# Designing a minibinder against a RelE/ParE family toxin

The target is a type II toxin-antitoxin system RelE/ParE family toxin from Bacillota.

Target sequence: MNVYTYKTAGGKDLIIEFIQSLDKPEKAEGMLILKILKDGSSVELAKLKAERFDGAIWEIKFKNHNRIFFVFENENDIYLLHACKKQKNKTELKDKRLVFQRCKEMLKKR

Starting binder: MKDFKKRLKELRKKAEKAERDLLEVIREIRRLLKEKATRKFSSKEIFELRSSVYAILWRKKQLRNNIKEVEKALQ

Predicted starting complex, target first:
């Protein structure tokens, strides 16, 4: 599976940056998820806490309330839109807006 | 730990959900095909249906393969 990540206009990888900001156990699990998405066996992939989030957008939940949002851009292409830690307040709405905005940006770029 | 039987139950539950999700997307496709005579579909609508099908089929394949492995181990 080809795995692409959202990057700023300056080339900054916001998915990798988020994962690298996490505490060691969370960072390790986040990096493992990226490896499993790219090269994982059926068993490894089936163990991911992957669920549909909204429409075509899926989420993978991992250690300490973290999640990665993604879509299939094509049959073999996964595009990671956003990563965040769940918080109880308005942060969830902000993250949802970013996910939809970045999906729209991806579609304009093709 | 009774891992194989518990694992199989969990995998089958996830596979049933993935099947229900696929049927829901198919219903949406059929609904939109009935609308085609009255309007054009946006690129966003087409993308959402295609992407959903790819993701669900990807998930179903993983679950099917894993279920087969666990079933063999229980024999």
């Amino acid at each position: 599976m080809n795995v692409y990540t959202y990057k700023t206009a300056g080339g900054k990888d916001l998915i990798i940056e988020f994962i690298q900001s996490l505490d060691k156990p969370e960072k390790a699990e986040g990096m493992l998820i990226l490896k499993i998405l790219k090269d994982g066996s059926s068993v490894e992939l089936a163990k991911l806490k992957a669920e549909r989030f909204d429409g075509a957008i899926w989420e993978i939940k991992f250690k300490n309330h973290n999640r990665i949002f993604f879509v299939f851009e094509n049959e073999n292409d996964i595009y990671l839109l956003h990563a965040c830690k769940k918080q109880k307040n308005k942060t969830e709405l902000k993250d949802k807006r970013l996910v939809f905005q970045r999906c729209k940006e991806m579609l304009k770029k093709r | 730990m009774k891992d194989f039987k518990k694992r199989l139950k969990e995998l089958r539950k996830k596979a049933e959900k993935a099947e229900r999700d696929l049927l829901e997307v198919i219903r949406e496709i059929r609904r939109l095909l009935k609308e085609k005579a009255t309007r054009k579909f946006s690129s966003k609508e087409i993308f959402e249906l295609r992407s959903s099908v790819y993701a669900i089929l990807w998930r179903k394949k993983q679950l099917r393969n894993n279920i087969k492995e666990v079933e063999k181990a229980l024999q």

All structures and binding effects here are computed, and however plausible, none has been measured.

## Candidate 1: S52T

The starting binder is the first template, the design to beat. Its Ser52, in the second helix, grazes target Arg52, Gly55 and Ala56. What does an extra methyl group do?

Result: The replacement is predicted to weaken binding. Threonine grazes the same residues, but binder Asp21 and Arg59 lose contacts. Its branching may suit the helix poorly.

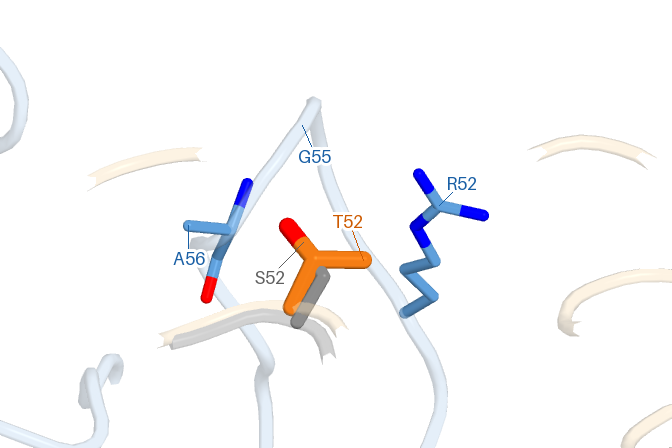
S52T beside target Arg52, Gly55 and Ala56, with the old side chain gray, the new orange and the target blue. Dashes in these pictures mark polar contacts in a single prediction; the description keeps to bonds found in a majority of the models.

## Candidate 2: D21K/A55V/L63M

Binder Asp21, in the first helix, rests against target Arg52, Ala55 against target Trp58 and Phe72, and Leu63 brushes target Ala46. How do reversed charge and added bulk fare?

Result: Predicted affinity falls sharply, and no reliable pose emerges. Charge repulsion or crowding by valine could be responsible.

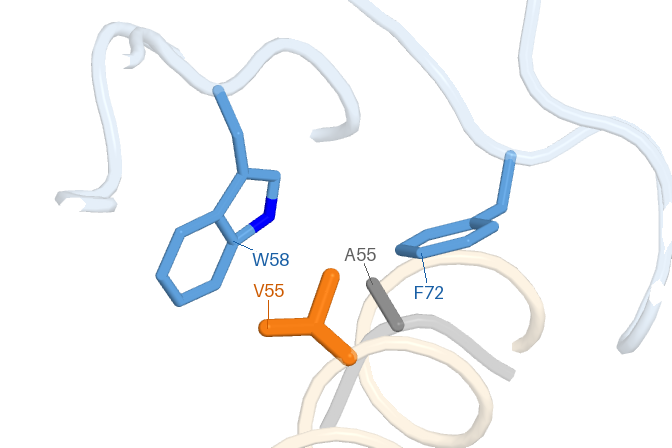
A55V with target Trp58 and Phe72.

## Candidate 3: S43E/K44E

Binder Ser43 and Lys44 have no steady target contact. Do two glutamates matter here?

Result: The pair is predicted to boost binding and enters the template. Both brush target Leu107, and Glu44 also reaches target Lys104. Negative charge may complement this lysine-rich target helix.

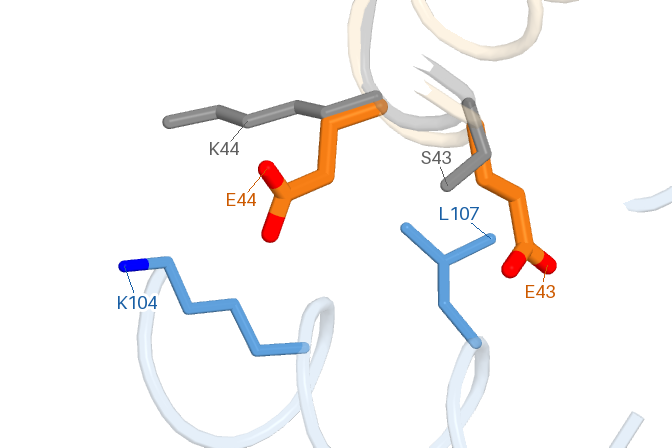
S43E/K44E with target Lys104 and Leu107.

## Candidate 4: S52T

Binder Ser52 still skims target Arg52, Gly55 and Ala56. How does threonine fare in the new template?

Result: The modelled interface again deteriorates. Local contacts are unchanged, while binder Arg7 approaches the like-charged target Lys47. The repeat suggests a cost of threonine itself.

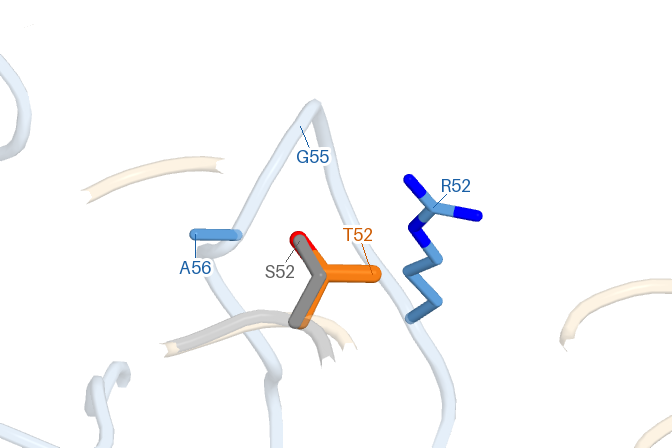
S52T with target Arg52, Gly55 and Ala56.

## Candidate 5: S51L/S52I/Q62F

Binder Ser51 hydrogen-bonds to the backbone of target Phe72, neighbouring Ser52 touches lightly, and Gln62 lies against target Leu45 and Ala46. What if all three become hydrophobic?

Result: This is predicted to be severely damaging, leaving no trustworthy pose. Leucine cannot make serine's hydrogen bond, though any of the three could contribute.

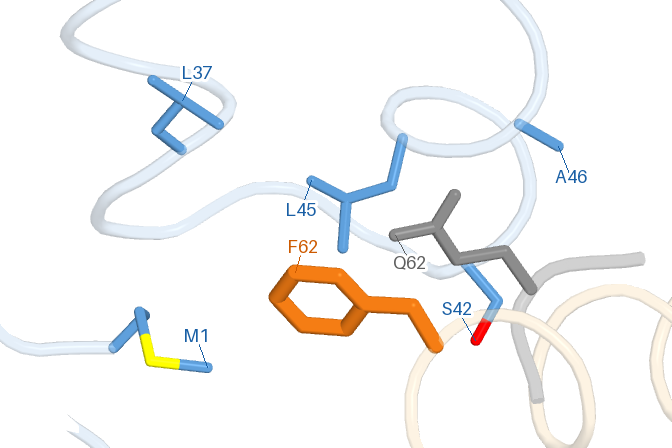
Q62F overlaid on the template's pose, near target Ser42, Leu45 and Ala46.

## Candidate 6: D21N/S51L/S52D

Binder Asp21 and Ser52 graze target Arg52, while Ser51 bonds to target Phe72. What follows from moving the negative charge and placing leucine at 51?

Result: Predicted affinity falls steeply, with no dependable pose. S51L is again a suspect but is not tested alone.

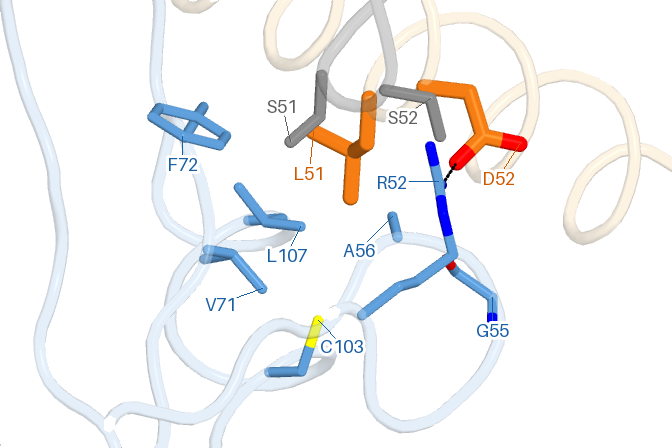
S51L/S52D near target Arg52, Ala56 and Phe72.

## Candidate 7: E43Q/F47W/S52E

Binder Phe47 nestles against target Val71, Phe72, Glu73, Met106 and Leu107, while Glu43 and Ser52 touch only lightly. How does a larger ring fare alongside a relocated charge?

Result: The trio is predicted to diminish binding greatly, and placement becomes uncertain. Tryptophan may overfill the site, although the other replacements could matter too.

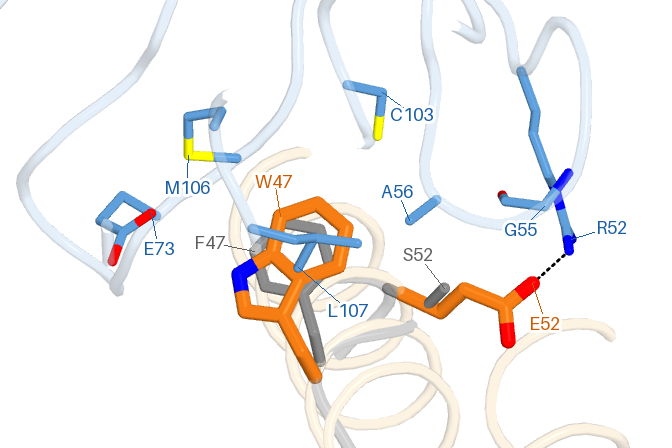
F47W/S52E near target Arg52, Met106 and Leu107.

## Candidate 8: E43D

Binder Glu43 brushes target Leu107. Does this acid's length matter?

Result: Shortening it is predicted to be tolerated, without gain, so Glu43 stays. Aspartate has no steady contact, suggesting that the light touch contributes little.

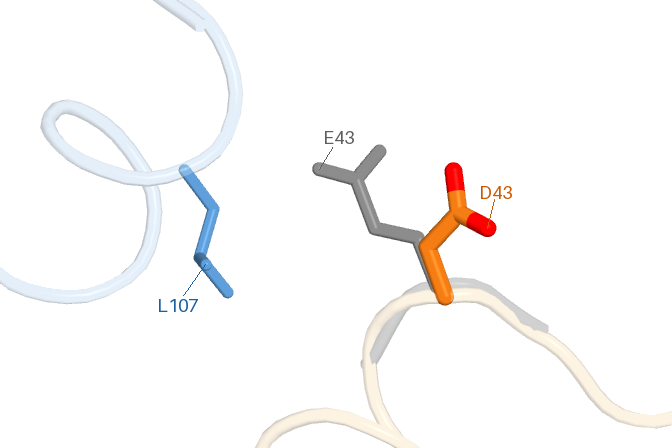
E43D with target Leu107.

## Candidate 9: D21E/I56Q/R59Q

Binder Asp21 and Ile56 graze target Arg52. Ile56 also brushes target Trp58, where binder Arg59 rests while bonding to the backbone of target Leu45 and Leu48. What do a longer acid and two glutamines do?

Result: The modelled interface deteriorates markedly. Both glutamines lie against target Trp58, but the backbone bonds vanish, Glu21 has no steady contact, and binder Trp58 leaves target Leu37 and Ile78. Glutamine may cover the target's ring less well than bulkier or more hydrophobic residues.

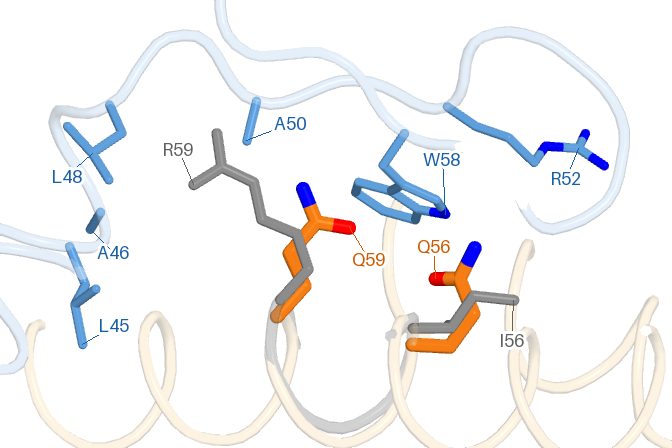
I56Q/R59Q near target Leu45, Leu48, Arg52 and Trp58.

## Candidate 10: E69W

Binder Glu69 just reaches target Val43. What does a large aromatic do at this edge?

Result: It is predicted to weaken binding. Tryptophan finds no steady partner, probably leaving hydrophobic surface exposed.

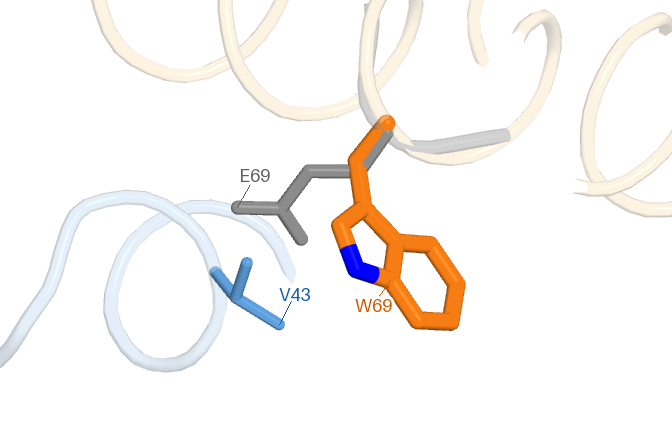
E69W with target Val43.

## Candidate 11: Q62L

Binder Gln62 sits against Leu45 and Ala46 on a target helix. Is leucine interchangeable with it?

Result: This single replacement is predicted to be highly damaging, and no credible pose remains. Glutamine's polar tip or unbranched stem may matter here.

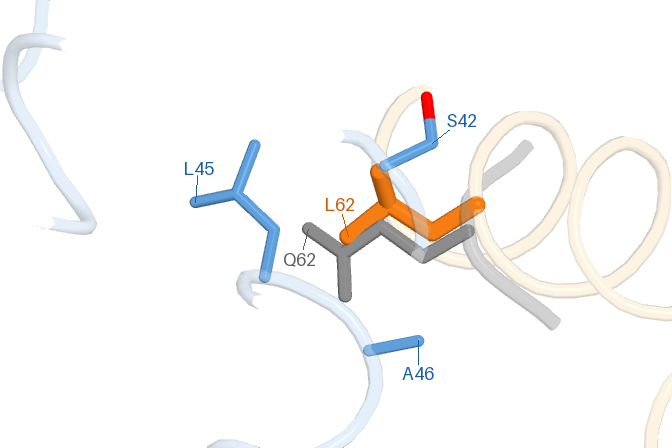
Q62L with target Ser42, Leu45 and Ala46.

## Candidate 12: Q62V/N66R

Binder Gln62 contacts target Leu45 and Ala46, and Asn66 also meets target Ala46. What if one shrinks and the other grows?

Result: Predicted affinity falls. Valine keeps both contacts and arginine adds target Val43, but binder Phe47 and Trp58 lose partners, hinting that the helix sits less well.

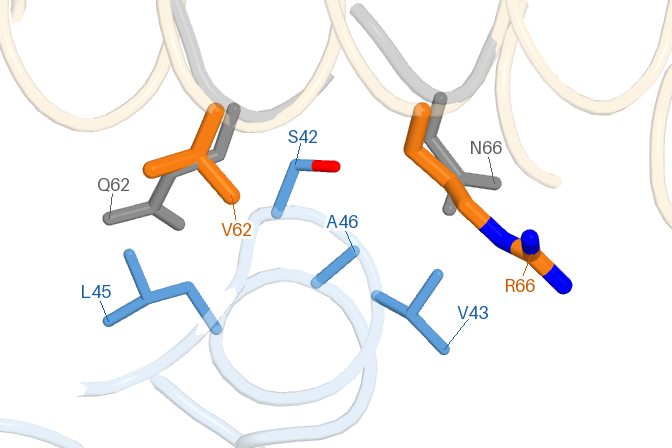
Q62V/N66R near target Val43, Leu45 and Ala46.

## Candidate 13: E48N/S51Y/N65Y

Binder Glu48 skims target Gly55 and Ala56, Ser51 bonds to target Phe72, and Asn65 to target Ser42. What happens with an amide and two tyrosines?

Result: The set is predicted to weaken binding drastically, with no convincing pose. The rings may disrupt either hydrogen bond, but their effects cannot be separated.

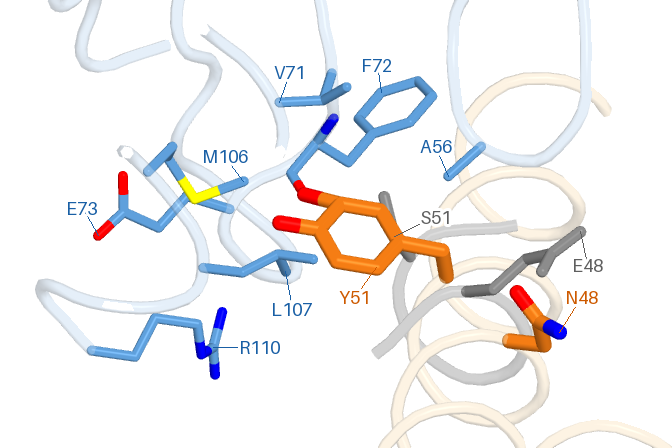
E48N/S51Y near target Ala56, Phe72 and Met106.

## Candidate 14: N66A

Binder Asn66 leans on target Ala46. What does trimming it to alanine do?

Result: Predicted affinity falls dramatically, and the pose becomes unreliable. One modest contact hardly explains this, though alanine may be too short to reach.

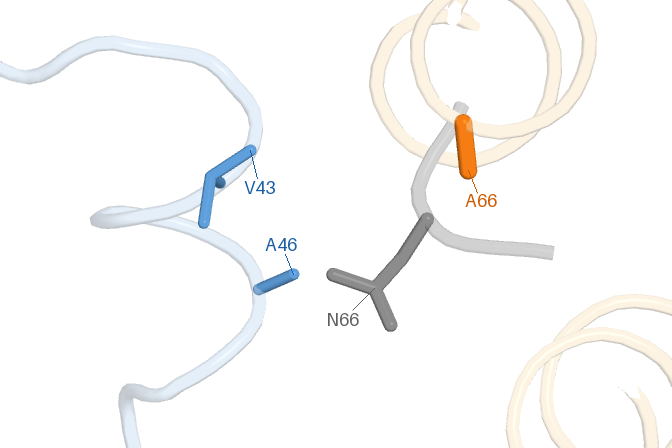
N66A with target Val43 and Ala46.

## Candidate 15: I56L/L57R/N65Q

Binder Ile56 grazes target Arg52 and Trp58, Leu57 has no steady contact, and Asn65 bonds to target Ser42. How do leucine, arginine and a longer amide fare?

Result: The modelled interface improves, and all three join the template. Gln65 gives up the hydrogen bond but spans target Ser42, Val43 and Ala46, while Leu56 still grazes and Arg57 has no steady partner. Binder Arg59 now bonds to target Ala50 and forms a salt bridge with target Glu51. Broader contact or a steadier helix may help, but no replacement is isolated.

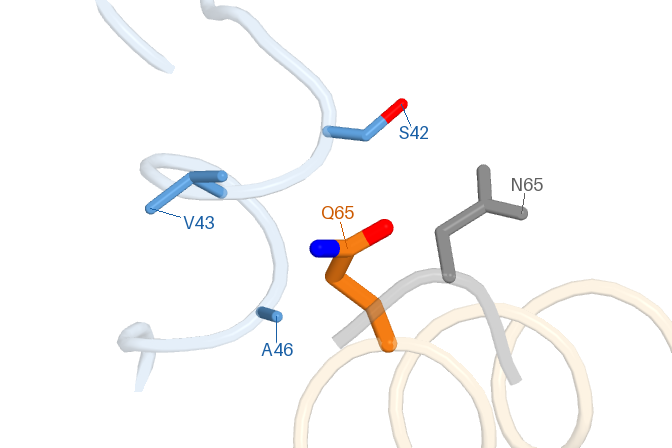
N65Q with target Ser42, Val43 and Ala46.

## Candidate 16: S51Q

Binder Ser51 hydrogen-bonds to the backbone of target Phe72, in a strand. How does a longer polar residue compare?

Result: Glutamine is predicted to diminish binding. The bond survives, but binder Phe47 trades target Val71 for Arg110, suggesting that small size matters at 51.

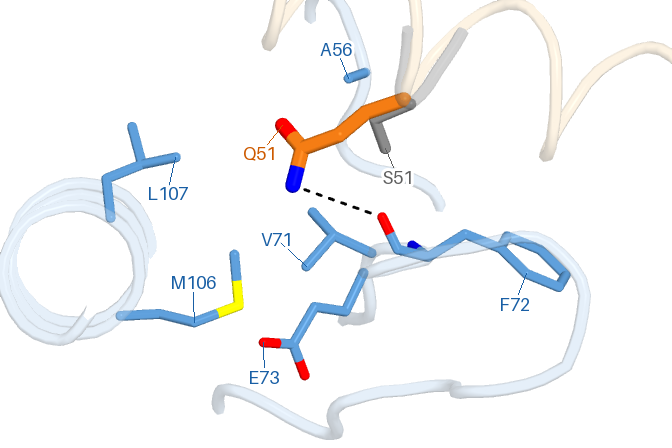
S51Q near target Val71, Phe72 and Glu73.

## Candidate 17: R59K

Binder Arg59 bonds to target Ala50, pairs with target Glu51 and lies on target Trp58. Does the kind of positive residue matter?

Result: Predicted affinity holds about level, so arginine stays. Lysine reproduces all three interactions, probably because it too is long and charged.

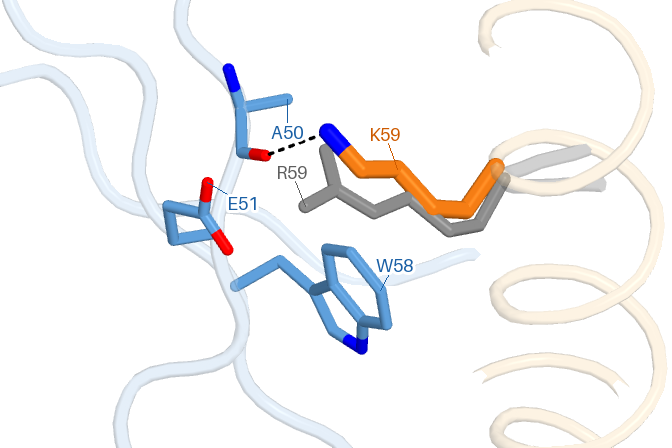
R59K with target Ala50, Glu51 and Trp58.

## Candidate 18: Y54N

Binder Tyr54 covers target Phe72, Asn74 and Glu75. What does a small amide do instead?

Result: The modelled interface deteriorates. Asparagine loses target Asn74 and presumably buries less of the remaining surface.

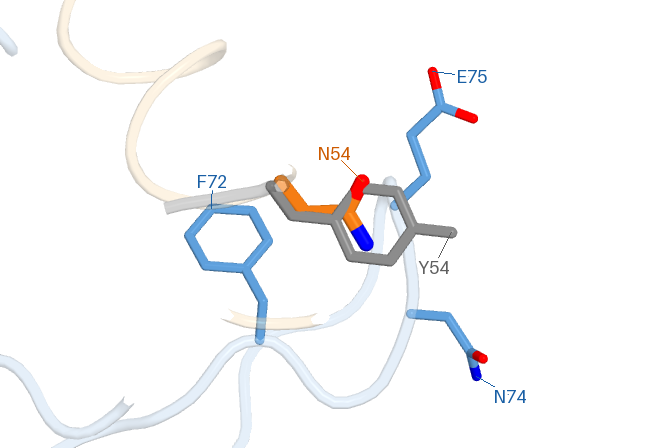
Y54N with target Phe72, Asn74 and Glu75.

## Candidate 19: R59Y

Binder Arg59 still engages target Ala50, Glu51 and Trp58. What happens when a neutral ring takes its place?

Result: Tyrosine is predicted to strengthen binding and is kept. It retains only target Trp58, which binder Leu56 now also presses against, while binder Asp21 gains a salt bridge to target Arg52. Aromatic packing apparently outweighs the lost polar bonds.

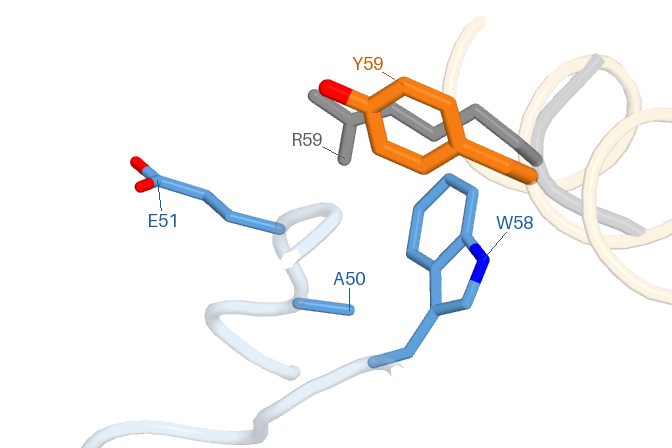
R59Y with target Ala50, Glu51 and Trp58.

## What this target wants

The best design carries S43E/K44E/I56L/L57R/R59Y/N65Q and is predicted to bind far better than the starting binder.

Final binder: MKDFKKRLKELRKKAEKAERDLLEVIREIRRLLKEKATRKFSEEEIFELRSSVYALRWYKKQLRQNIKEVEKALQ

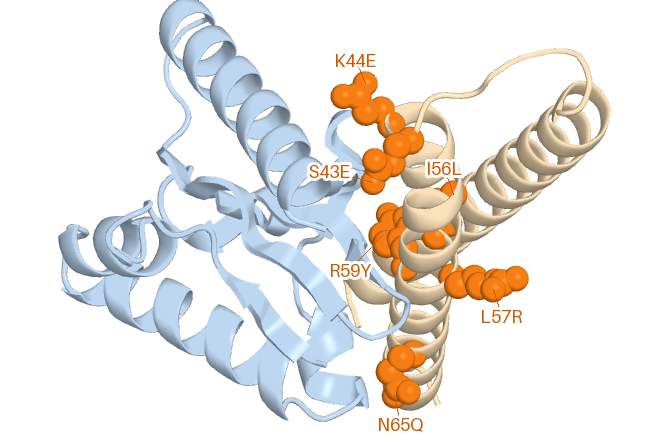
The final complex, with the target pale blue, the binder pale orange and changed side chains as orange spheres.

The predictions favor an aromatic face on the binder's second helix. Phe47 meets target Val71, Met106 and Leu107, Tyr54 and Trp58 flank target Phe72, and Tyr59 joins Ala55 and Leu56 against target Trp58. Binder Trp58 is never varied, so its importance is inferred from contacts.

They also favor a small hydrogen-bonding serine at binder position 51, and the amides Gln62, Gln65 and Asn66 along the target helix around Ala46. Binder acids appear to suit the edges, at 21 near target Arg52 and at 43 and 44 near target Lys104 and Leu107.

The predictions argue against enlarging binder Ser51, threonine at 52, shrinking Tyr54 or Asn66, leucine at 62 and tryptophan at 69. Extra bulk at 47 and 55 is also suspect, though tested only in combinations.